Researcher: The target is a type II toxin-antitoxin system VapC family toxin from Maricaulis sp.

Target sequence: MSSCILDASVAVKWFIDDILTPQALRAGREYTCSAPSLILSEVANGLWKYARRGDVSVADCREALSKLPALTVLHSSTDLVADAIDMAVDLDHPVYDCQYLALARQQSRPILSADKRLLSLAHDRLGLETIDLADIEPEVPAP

Starting nanobody, numbered sequentially: EVQLVESGGGVVQPGGSLRLSCVASRIWSVYLWMAWYRQTPGNQRDWLATISSSRRTYYADSVKGRFTVSRDNAKNTVYLQMNSLRPEDTALYYCRDELFDYWGQGTLVTVSS

Computed backbone of the complex, before any changes:
């Protein structure tokens, strides 16, 4: 079983029915997933956007957040921030994304994301291995 | 941890119909994807159908047009309506939480004259 660092763009798709959710389901089965603990706040913010439109309930959001640690190994952000701030300065890029990039470099693992800008940054500026969520074989056949 | 319990299996003649139910023992309204599988002795479990929380459905070619998956989130229940049953549909039928990989214990369907 392979390992990866994933971000909130993937993890939100576990809890919100998205066109790439079949790929996210497959990723959860094929990879041991890890993330900075920051992912809890970022997934909460992603879910909040759906809740404010009435697409999901607050109870659903709390349940999703309570289950997220069962789906991905959480690494303390306090162990990442020194590397992340150095990286953010070097890249001229917000430190939030750099926590994911720092963890991926620290663990020598690919970064899995649906965010093409993050993948391009990881690959082009840092030489990290990347996995585009859209390229993963979906868990169910395409409709 | 979610406990899944299947029911509605039984003995039916070819051409008959059954509706299977899968009840979740805890709140699972955030579980996006529930699926039905079946297994014959000595074989791997075969995927049959999947339903998302927004009721998007997916079917294996072997059952498309004959089986229908549906859900009632208020009752924490997923259904499999099986029509035009054939002897080769005889199997132990399981529901599965696709996200957390929880399985029920299964309900037996026997199609025989």
């Amino acid at each position: 079983m392979s390992s990866c660092i994933l971000d909130a763009s993937v993890a939100v798709k576990w809890f919100i029915d998205d066109i790439l959710t079949p790929q996210a389901l497959r990723a959860g089965r094929e990879y041991t997933c890890s993330a900075p603990s920051l992912i809890l706040s970022e997934v909460a913010n992603g879910l909040w956007k759906y809740a404010r439109r009435g697409d999901v309930s607050v109870a659903d959001c709390r349940e999703a957040l309570s289950k997220l640690p069962a789906l991905t190994v959480l690494h303390s952000s306090t162990d990442l921030v020194a590397d992340a701030i150095d990286m953010a300065v070097d890249l001229d890029h917000p430190v939030y994304d750099c926590q994911y990039l720092a963890l991926a470099r620290q663990q020598s693992r690919p970064i899995l994301s649906a965010d093409k800008r993050l993948l391009s940054l990881a690959h082009d500026r840092l030489g990290l291995e990347t996995i585009d969520l859209a390229d993963i074989e979906p868990e169910v056949p395409a409709p | 941890e979610v406990q899944l319990v299947e029911s509605g299996g039984g003995v039916v003649q070819p051409g008959g119909s059954l509706r299977l139910s899968c009840v979740a023992s805890r709140i699972w309204s955030v579980y996006l994807w529930m699926a039905w599988y079946r297994q014959t002795p000595g074989n791997q479990r075969d995927w049959l159908a999947t339903i998302s929380s927004s009721r998007r459905t997916y079917y294996a070619d072997s059952v498309k047009g004959r089986f229908t998956v549906s859900r009632d989130n208020a009752k924490n229940t997923v259904y499999l309506q099986m029509n035009s049953l054939r002897p080769e549909d005889t199997a132990l039928y399981y529901c599965r939480d696709e996200l957390f990989d929880y399985w029920g214990q299964g309900t037996l369907v026997t199609v025989s004259s």

Modeller: Every structure and outcome here is a computed prediction, not a laboratory measurement.

Researcher: The first trial is L32I/R56Y/Y58M. The binder's Leu32, in CDR1, has no steady contact. In CDR2, Arg56 forms a salt bridge with target Asp17, and Tyr58 rests on target Val140 and Pro143. Is this predicted to be neutral for binding?

Modeller: No, it's highly detrimental, with no reliable pose. Losing the salt bridge may contribute, but the mutations can't be separated. We keep the starting design.

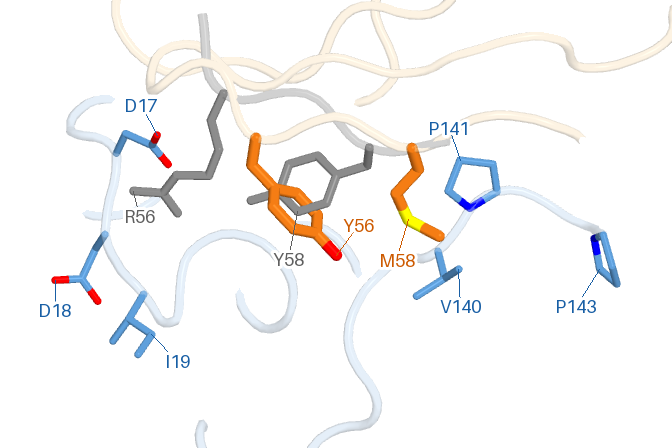
Y58M and R56Y near target Asp17, Val140 and Pro143, with old side chains gray, new ones orange and target residues blue. The close-ups each come from a single predicted structure, whose polar contacts are dashed; the text follows the consensus of the predictions, so the two can differ.

Researcher: Next is S53G/S54R/E98L. Binder Ser53 grazes target Asp17, and Ser54 hydrogen-bonds to it. Glu98, in CDR3, pairs with target Arg29 but lies near the like-charged Glu139. Characterise the predicted effect.

Modeller: Strongly favourable, making this the best design so far. Gly53 has no steady contact, while Arg54 packs on target Asp17 and forms a salt bridge with Asp55. Leu98 keeps a backbone hydrogen bond to target Arg29 and packs against Leu25 and Val140. Replacing repulsion with hydrophobic contact plausibly helps, though the credit is shared.

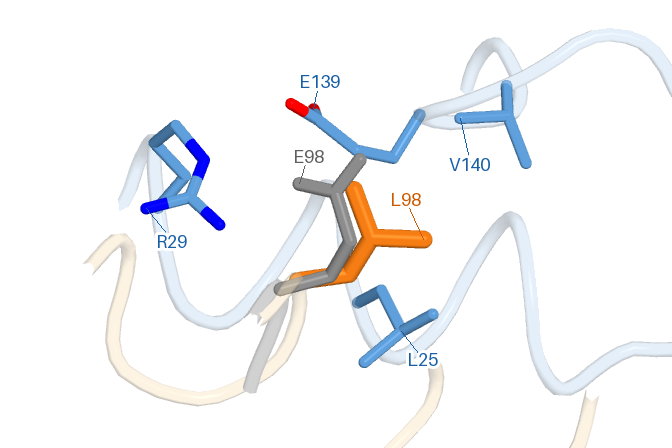
E98L among target Leu25, Arg29, Glu139 and Val140.

Researcher: Now Y31F/W33Y/L98P. In CDR1, Tyr31 touches target Phe15, Val56, Asp60 and Ala64, and Trp33 covers Asp17, Thr21, Pro22 and Leu25. Binder Leu98 sits as you describe. Is this a stronger predicted binder than the best design so far?

Modeller: No, far weaker, and no convincing complex emerges. A smaller ring at 33 may cover its patch poorly, and proline may distort CDR3. We drop it.

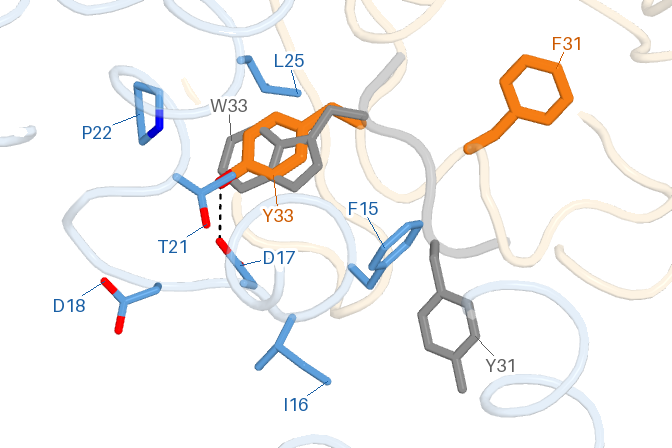
W33Y and Y31F near target Phe15, Asp17, Pro22 and Leu25.

Researcher: Take R96K/D101N, in CDR3. Arg96 pairs with target Glu139, close to the positive Arg29. Binder Asp101 packs on that arginine and forms a salt bridge with it. What outcome would you anticipate?

Modeller: A predicted improvement, so both carry forward. Lys96 keeps the same charge contacts, and Asn101 keeps only the packing. Binder Tyr58 regains target Val140, Leu98 shifts from Val140 to Glu139, and binder Arg56 stops packing on target Asp17. These contacts don't readily explain the gain.

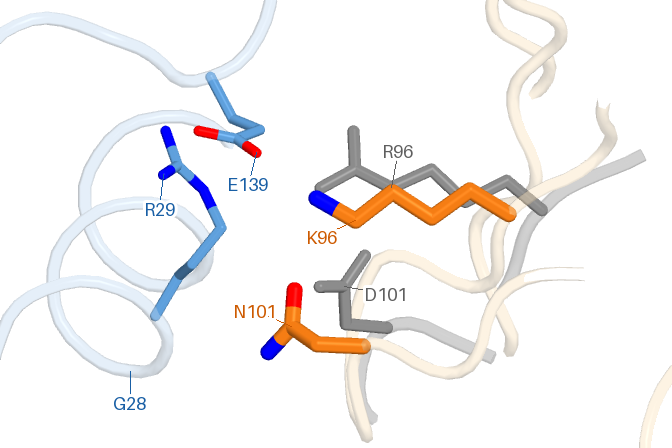
R96K and D101N beside target Arg29 and Glu139.

Researcher: Binder Tyr58 now lies on target Val140, and Leu98 on Leu25 and Glu139. How would modelled binding shift with Y58I/L98Y?

Modeller: It would likely weaken sharply, so neither stays. Tyr98 adds target Pro141 to its contacts, but Ile58 has no steady partner. Binder Thr50, Tyr31 and Arg54 also lose contacts, suggesting that the shorter residue or the bulkier one unsettles the wider fit.

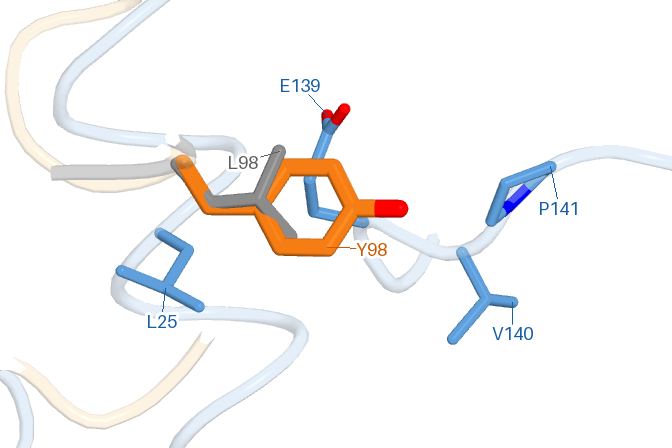
L98Y with target Leu25, Glu139, Val140 and Pro141.

Researcher: Binder Tyr31 packs on target Phe15 and Ala64 and hydrogen-bonds to Glu63, while Gly53 only brushes Asp17. How would you characterise the impact of Y31G/G53E on the bound state?

Modeller: It's predicted to be greatly destabilised. Gly31 holds nothing steadily, Glu53 approaches the like-charged target Asp60, and two hydrogen bonds to target Asp17 disappear. The missing ring and the repulsion probably both hurt. We discard it.

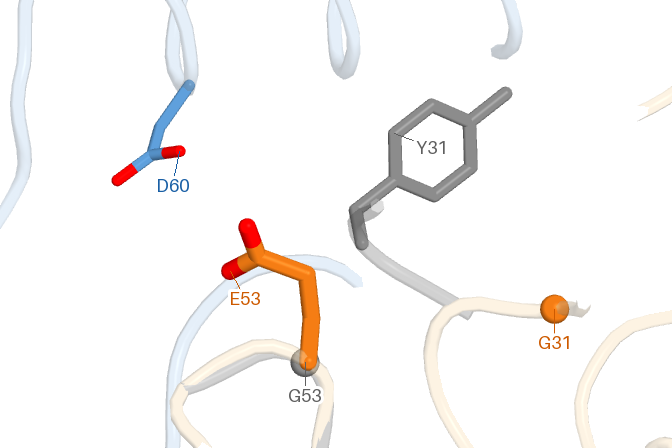
Y31G and G53E near target Asp60, with the old binder laid onto the new pose.

Researcher: Binder Ser52 hydrogen-bonds to target Asp17, and Tyr58 contacts Val140. Is S52R/Y58F neutral in the prediction?

Modeller: No, it's very detrimental, and isn't kept. Arg52 packs on target Asp17 without a salt bridge, and Phe58 moves to Pro143. Binder Trp33 loses its hydrogen bond to Asp17 and its contact with target Pro22. Arginine may be too bulky here, despite its complementary charge.

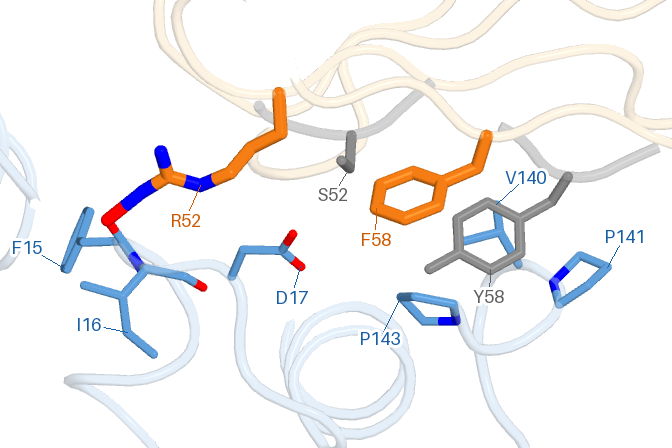
S52R and Y58F near target Asp17, Val140 and Pro143.

Researcher: Consider R54K/L98I/L99M. Binder Arg54 packs and hydrogen-bonds at target Asp17 and Asp55. Leu98 touches target Leu25 and Glu139, and its CDR3 neighbour Leu99 meets Trp14, Leu25 and Leu71. What is the expected effect?

Modeller: Very unfavourable, with no trustworthy pose, so we drop it. Each mutation preserves charge or hydrophobicity, which suggests that shape matters at one or more of these positions.

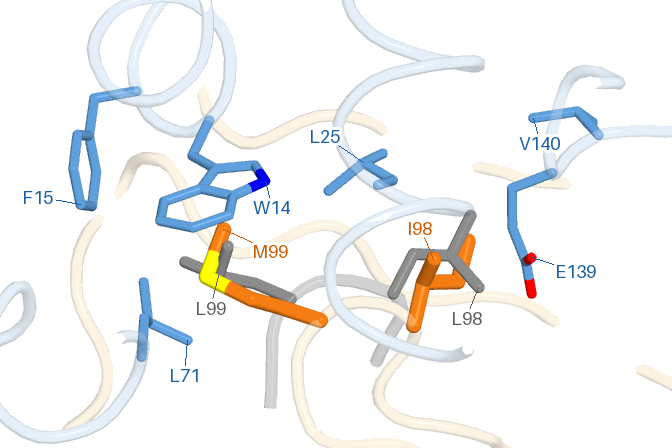
L99M and L98I near target Trp14, Leu25, Leu71 and Glu139.

Researcher: With binder Gly53 skimming target Asp17 and Leu99 on that hydrophobic patch, is G53N/L99K predicted to bind more strongly?

Modeller: No, much more weakly, and its placement is uncertain. Lysine would bring a charge against target Trp14, Leu25 and Leu71, which is probably costly, though Asn53 may contribute. Neither is retained.

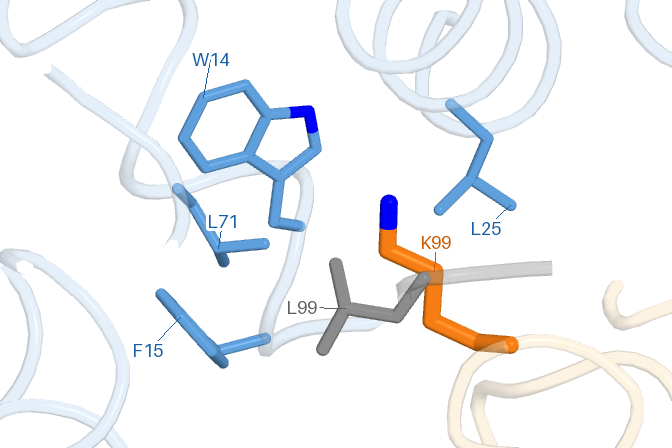
L99K near target Trp14, Phe15, Leu25 and Leu71.

Researcher: Val30, in CDR1, touches target Asp60, and Thr50, in CDR2, touches Val140. What would you anticipate from V30A/T50K?

Modeller: A steep predicted decline, without a dependable pose. A long, charged lysine seems ill suited to the target's valine, but alanine could also cost contact. The best design so far stands.

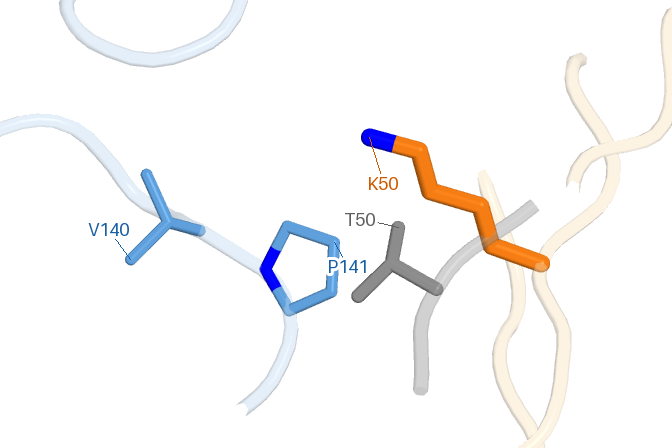
T50K beside target Val140 and Pro141.

Researcher: How would predicted binding shift with R54L/Y58L/L98N? Binder Arg54 engages target Asp17 and Asp55, Tyr58 meets Val140, and Leu98 meets Leu25 and Glu139.

Modeller: It would likely weaken greatly, and the model finds no settled arrangement. Putting leucine beside acids and asparagine beside a leucine plausibly mismatches both sites. We leave it behind.

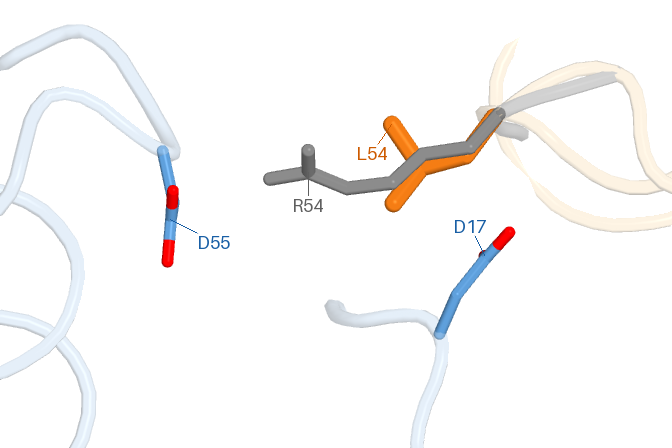
R54L near target Asp17 and Asp55, with the variant laid onto the earlier design's pose.

Researcher: Binder Tyr31 sits on target Phe15, Glu63 and Ala64, and Leu99 on Trp14, Leu25 and Leu71. What does Y31D/L99Y do to the modelled bound state?

Modeller: It destabilises it severely, leaving no credible pose. Aspartate could repel target Glu63, and tyrosine may not fit the leucine's space. Both are discarded.

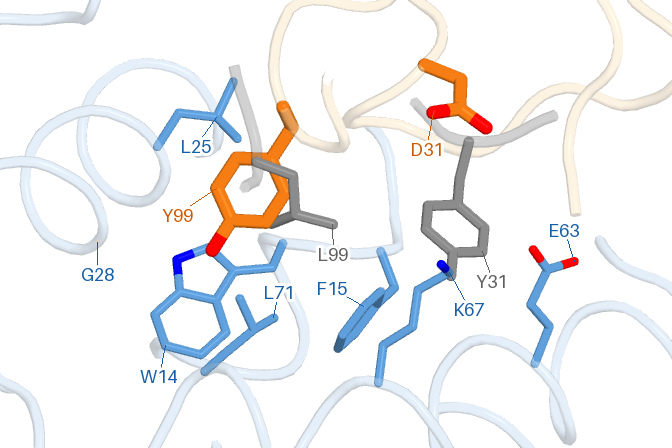
L99Y and Y31D near target Trp14, Phe15, Leu25, Glu63 and Leu71.

Researcher: Binder Val30 packs against target Asp60. Is V30S expected to be neutral?

Modeller: No, it's predicted to be beneficial and becomes the best design so far. Ser30 hydrogen-bonds to target Asp60. As the only mutation it earns the credit, probably because a small hydroxyl suits a carboxylate better than valine's methyl groups do.

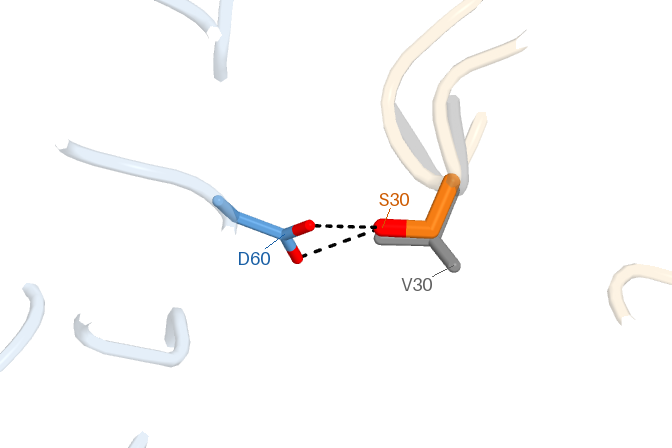
V30S beside target Asp60.

Researcher: Binder Gly53 and Arg54 now both make backbone hydrogen bonds to target Asp17, and Lys96 pairs with Glu139 near Arg29. Characterise the predicted effect of G53N/R54Y/K96D.

Modeller: Strongly unfavourable, so it's dropped. Asp96 pairs with target Arg29 instead, and Tyr54 packs on Asp17 and Val56, but Asn53 hardly reaches Asp17. Both backbone bonds vanish, as does binder Trp33's bond to that aspartate. Disrupting this network may outweigh the new salt bridge.

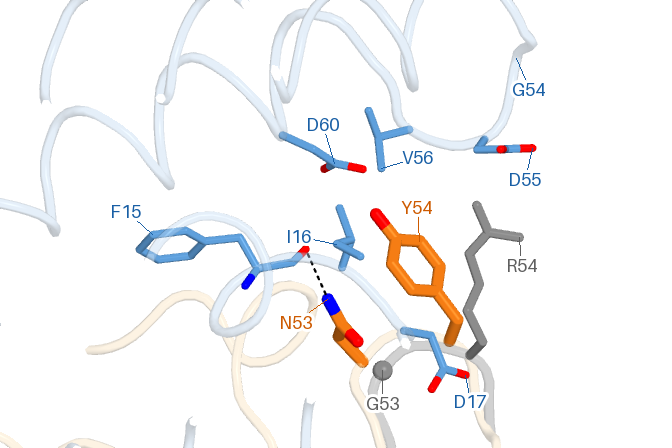
R54Y and G53N near target Asp17, Asp55 and Val56.

Researcher: Binder Tyr31 still packs on target Phe15 and Ala64 and hydrogen-bonds to Glu63. Does Y31F alone give a stronger predicted binder?

Modeller: No, an about equivalent one, so tyrosine stays. Phe31 loses the hydrogen bond but packs on target Phe15, Glu63, Ala64 and Lys67. The ring appears to matter more than the hydroxyl. That also points to W33Y or L98P as the likelier problem in the earlier trial containing Y31F.

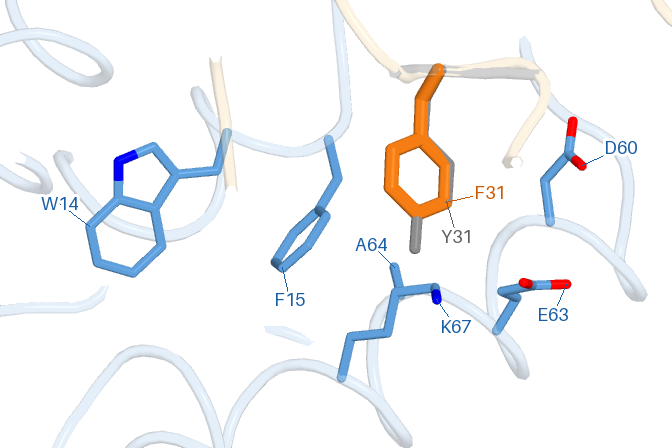
Y31F among target Phe15, Glu63, Ala64 and Lys67.

Researcher: Binder Ser30 bonds to target Asp60, Arg54 holds Asp17, and Asn101 rests on Arg29. What do you anticipate for S30G/R54S/N101D?

Modeller: A large predicted decline, so none is kept. Ser54 hydrogen-bonds to target Asp17 and Asp101 restores the salt bridge with Arg29, but Gly30 scarcely contacts Asp60. Binder Tyr31 and Leu98 lose their contacts with target Glu63 and Glu139, respectively. The new polar contacts apparently don't compensate.

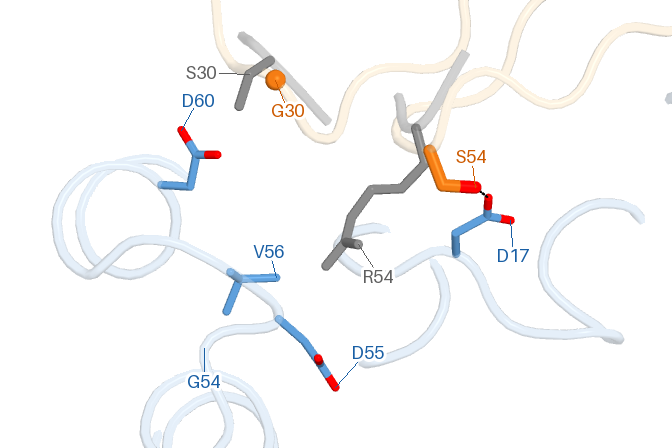
R54S and S30G near target Asp17, Asp55 and Asp60.

Researcher: Binder Gly53 bonds to target Asp17 through its backbone. How would G53Y shift modelled binding?

Modeller: It would likely weaken substantially. Tyr53 leaves target Asp17 to pack and hydrogen-bond at Asp60. Binder Ser30 loses its own bond to Asp60, and Tyr31 loses target Phe15 and its bond to Glu63. The large ring seems to crowd CDR1, so glycine stays.

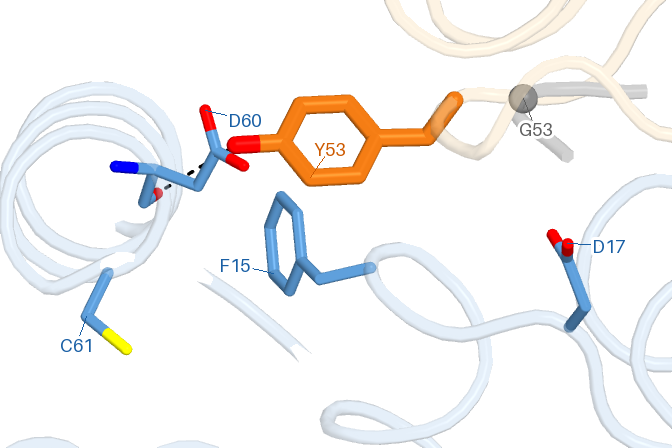
G53Y near target Phe15, Asp17 and Asp60.

Researcher: Take S30H/Y31H/F100M. Binder Ser30 bonds to target Asp60, Tyr31 contacts Phe15, Glu63 and Ala64, and Phe100, in CDR3, packs on Lys67 and Leu71. What is the impact on the bound state?

Modeller: It's predicted to be heavily destabilised, and we drop it. His30 still bonds to target Asp60, and His31 keeps the packing but loses the Glu63 bond. Met100 touches only target Leu71, and binder Gly53, Tyr58 and Leu98 lose contacts with Asp17, Val140 and Glu139. Several small losses may add up.

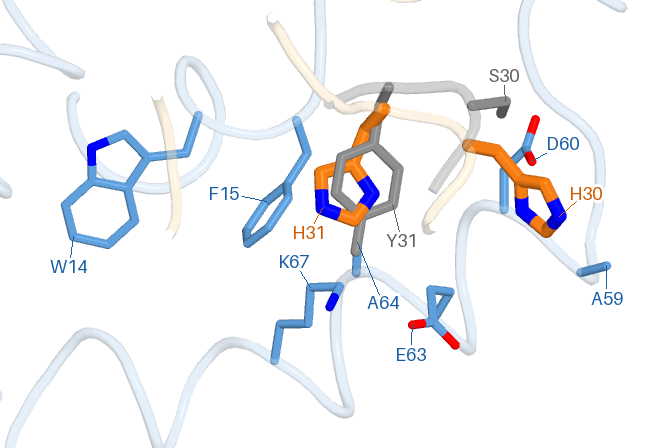
Y31H and S30H near target Phe15, Asp60, Glu63 and Ala64.

Researcher: Which design is best overall?

Modeller: The one carrying V30S/S53G/S54R/R96K/E98L/D101N. Its modelled interface is confident, and it's predicted to bind far better than the start.

Final sequence: EVQLVESGGGVVQPGGSLRLSCVASRIWSSYLWMAWYRQTPGNQRDWLATISGRRRTYYADSVKGRFTVSRDNAKNTVYLQMNSLRPEDTALYYCKDLLFNYWGQGTLVTVSS

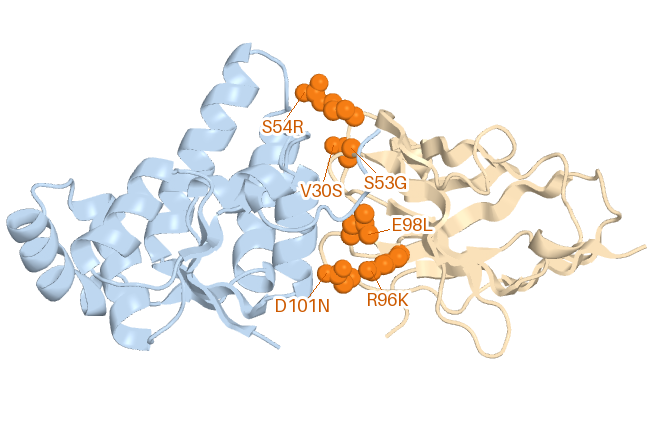
The final complex, with the target pale blue, the binder pale orange and side chains that differ from the start as orange spheres.

Researcher: What does this target want from a binder?

Modeller: The predictions favour hydrogen bonds around target Asp17, supplied by binder Trp33, Ser52 and the backbones of Gly53 and Arg54. They favour a small hydroxyl at binder position 30 for target Asp60, and an aromatic ring at 31, tyrosine or phenylalanine, against target Phe15 and Ala64.

Hydrophobic contacts carry much of the rest: binder Trp33 on target Pro22 and Leu25, Leu98 on Leu25, Leu99 on Trp14 and Leu71, Phe100 on Lys67 and Leu71, and Thr50 and Tyr58 on Val140. Binder Lys96 and Asn101 are favoured as a pair near target Glu139 and Arg29.

The predictions argue against bulk at binder positions 52 and 53, losing the ring at 31, and charges facing hydrophobic patches. An added salt bridge is no guarantee of improvement. Most of these preferences rest on combined mutations, with only V30S, Y31F and G53Y assessed alone.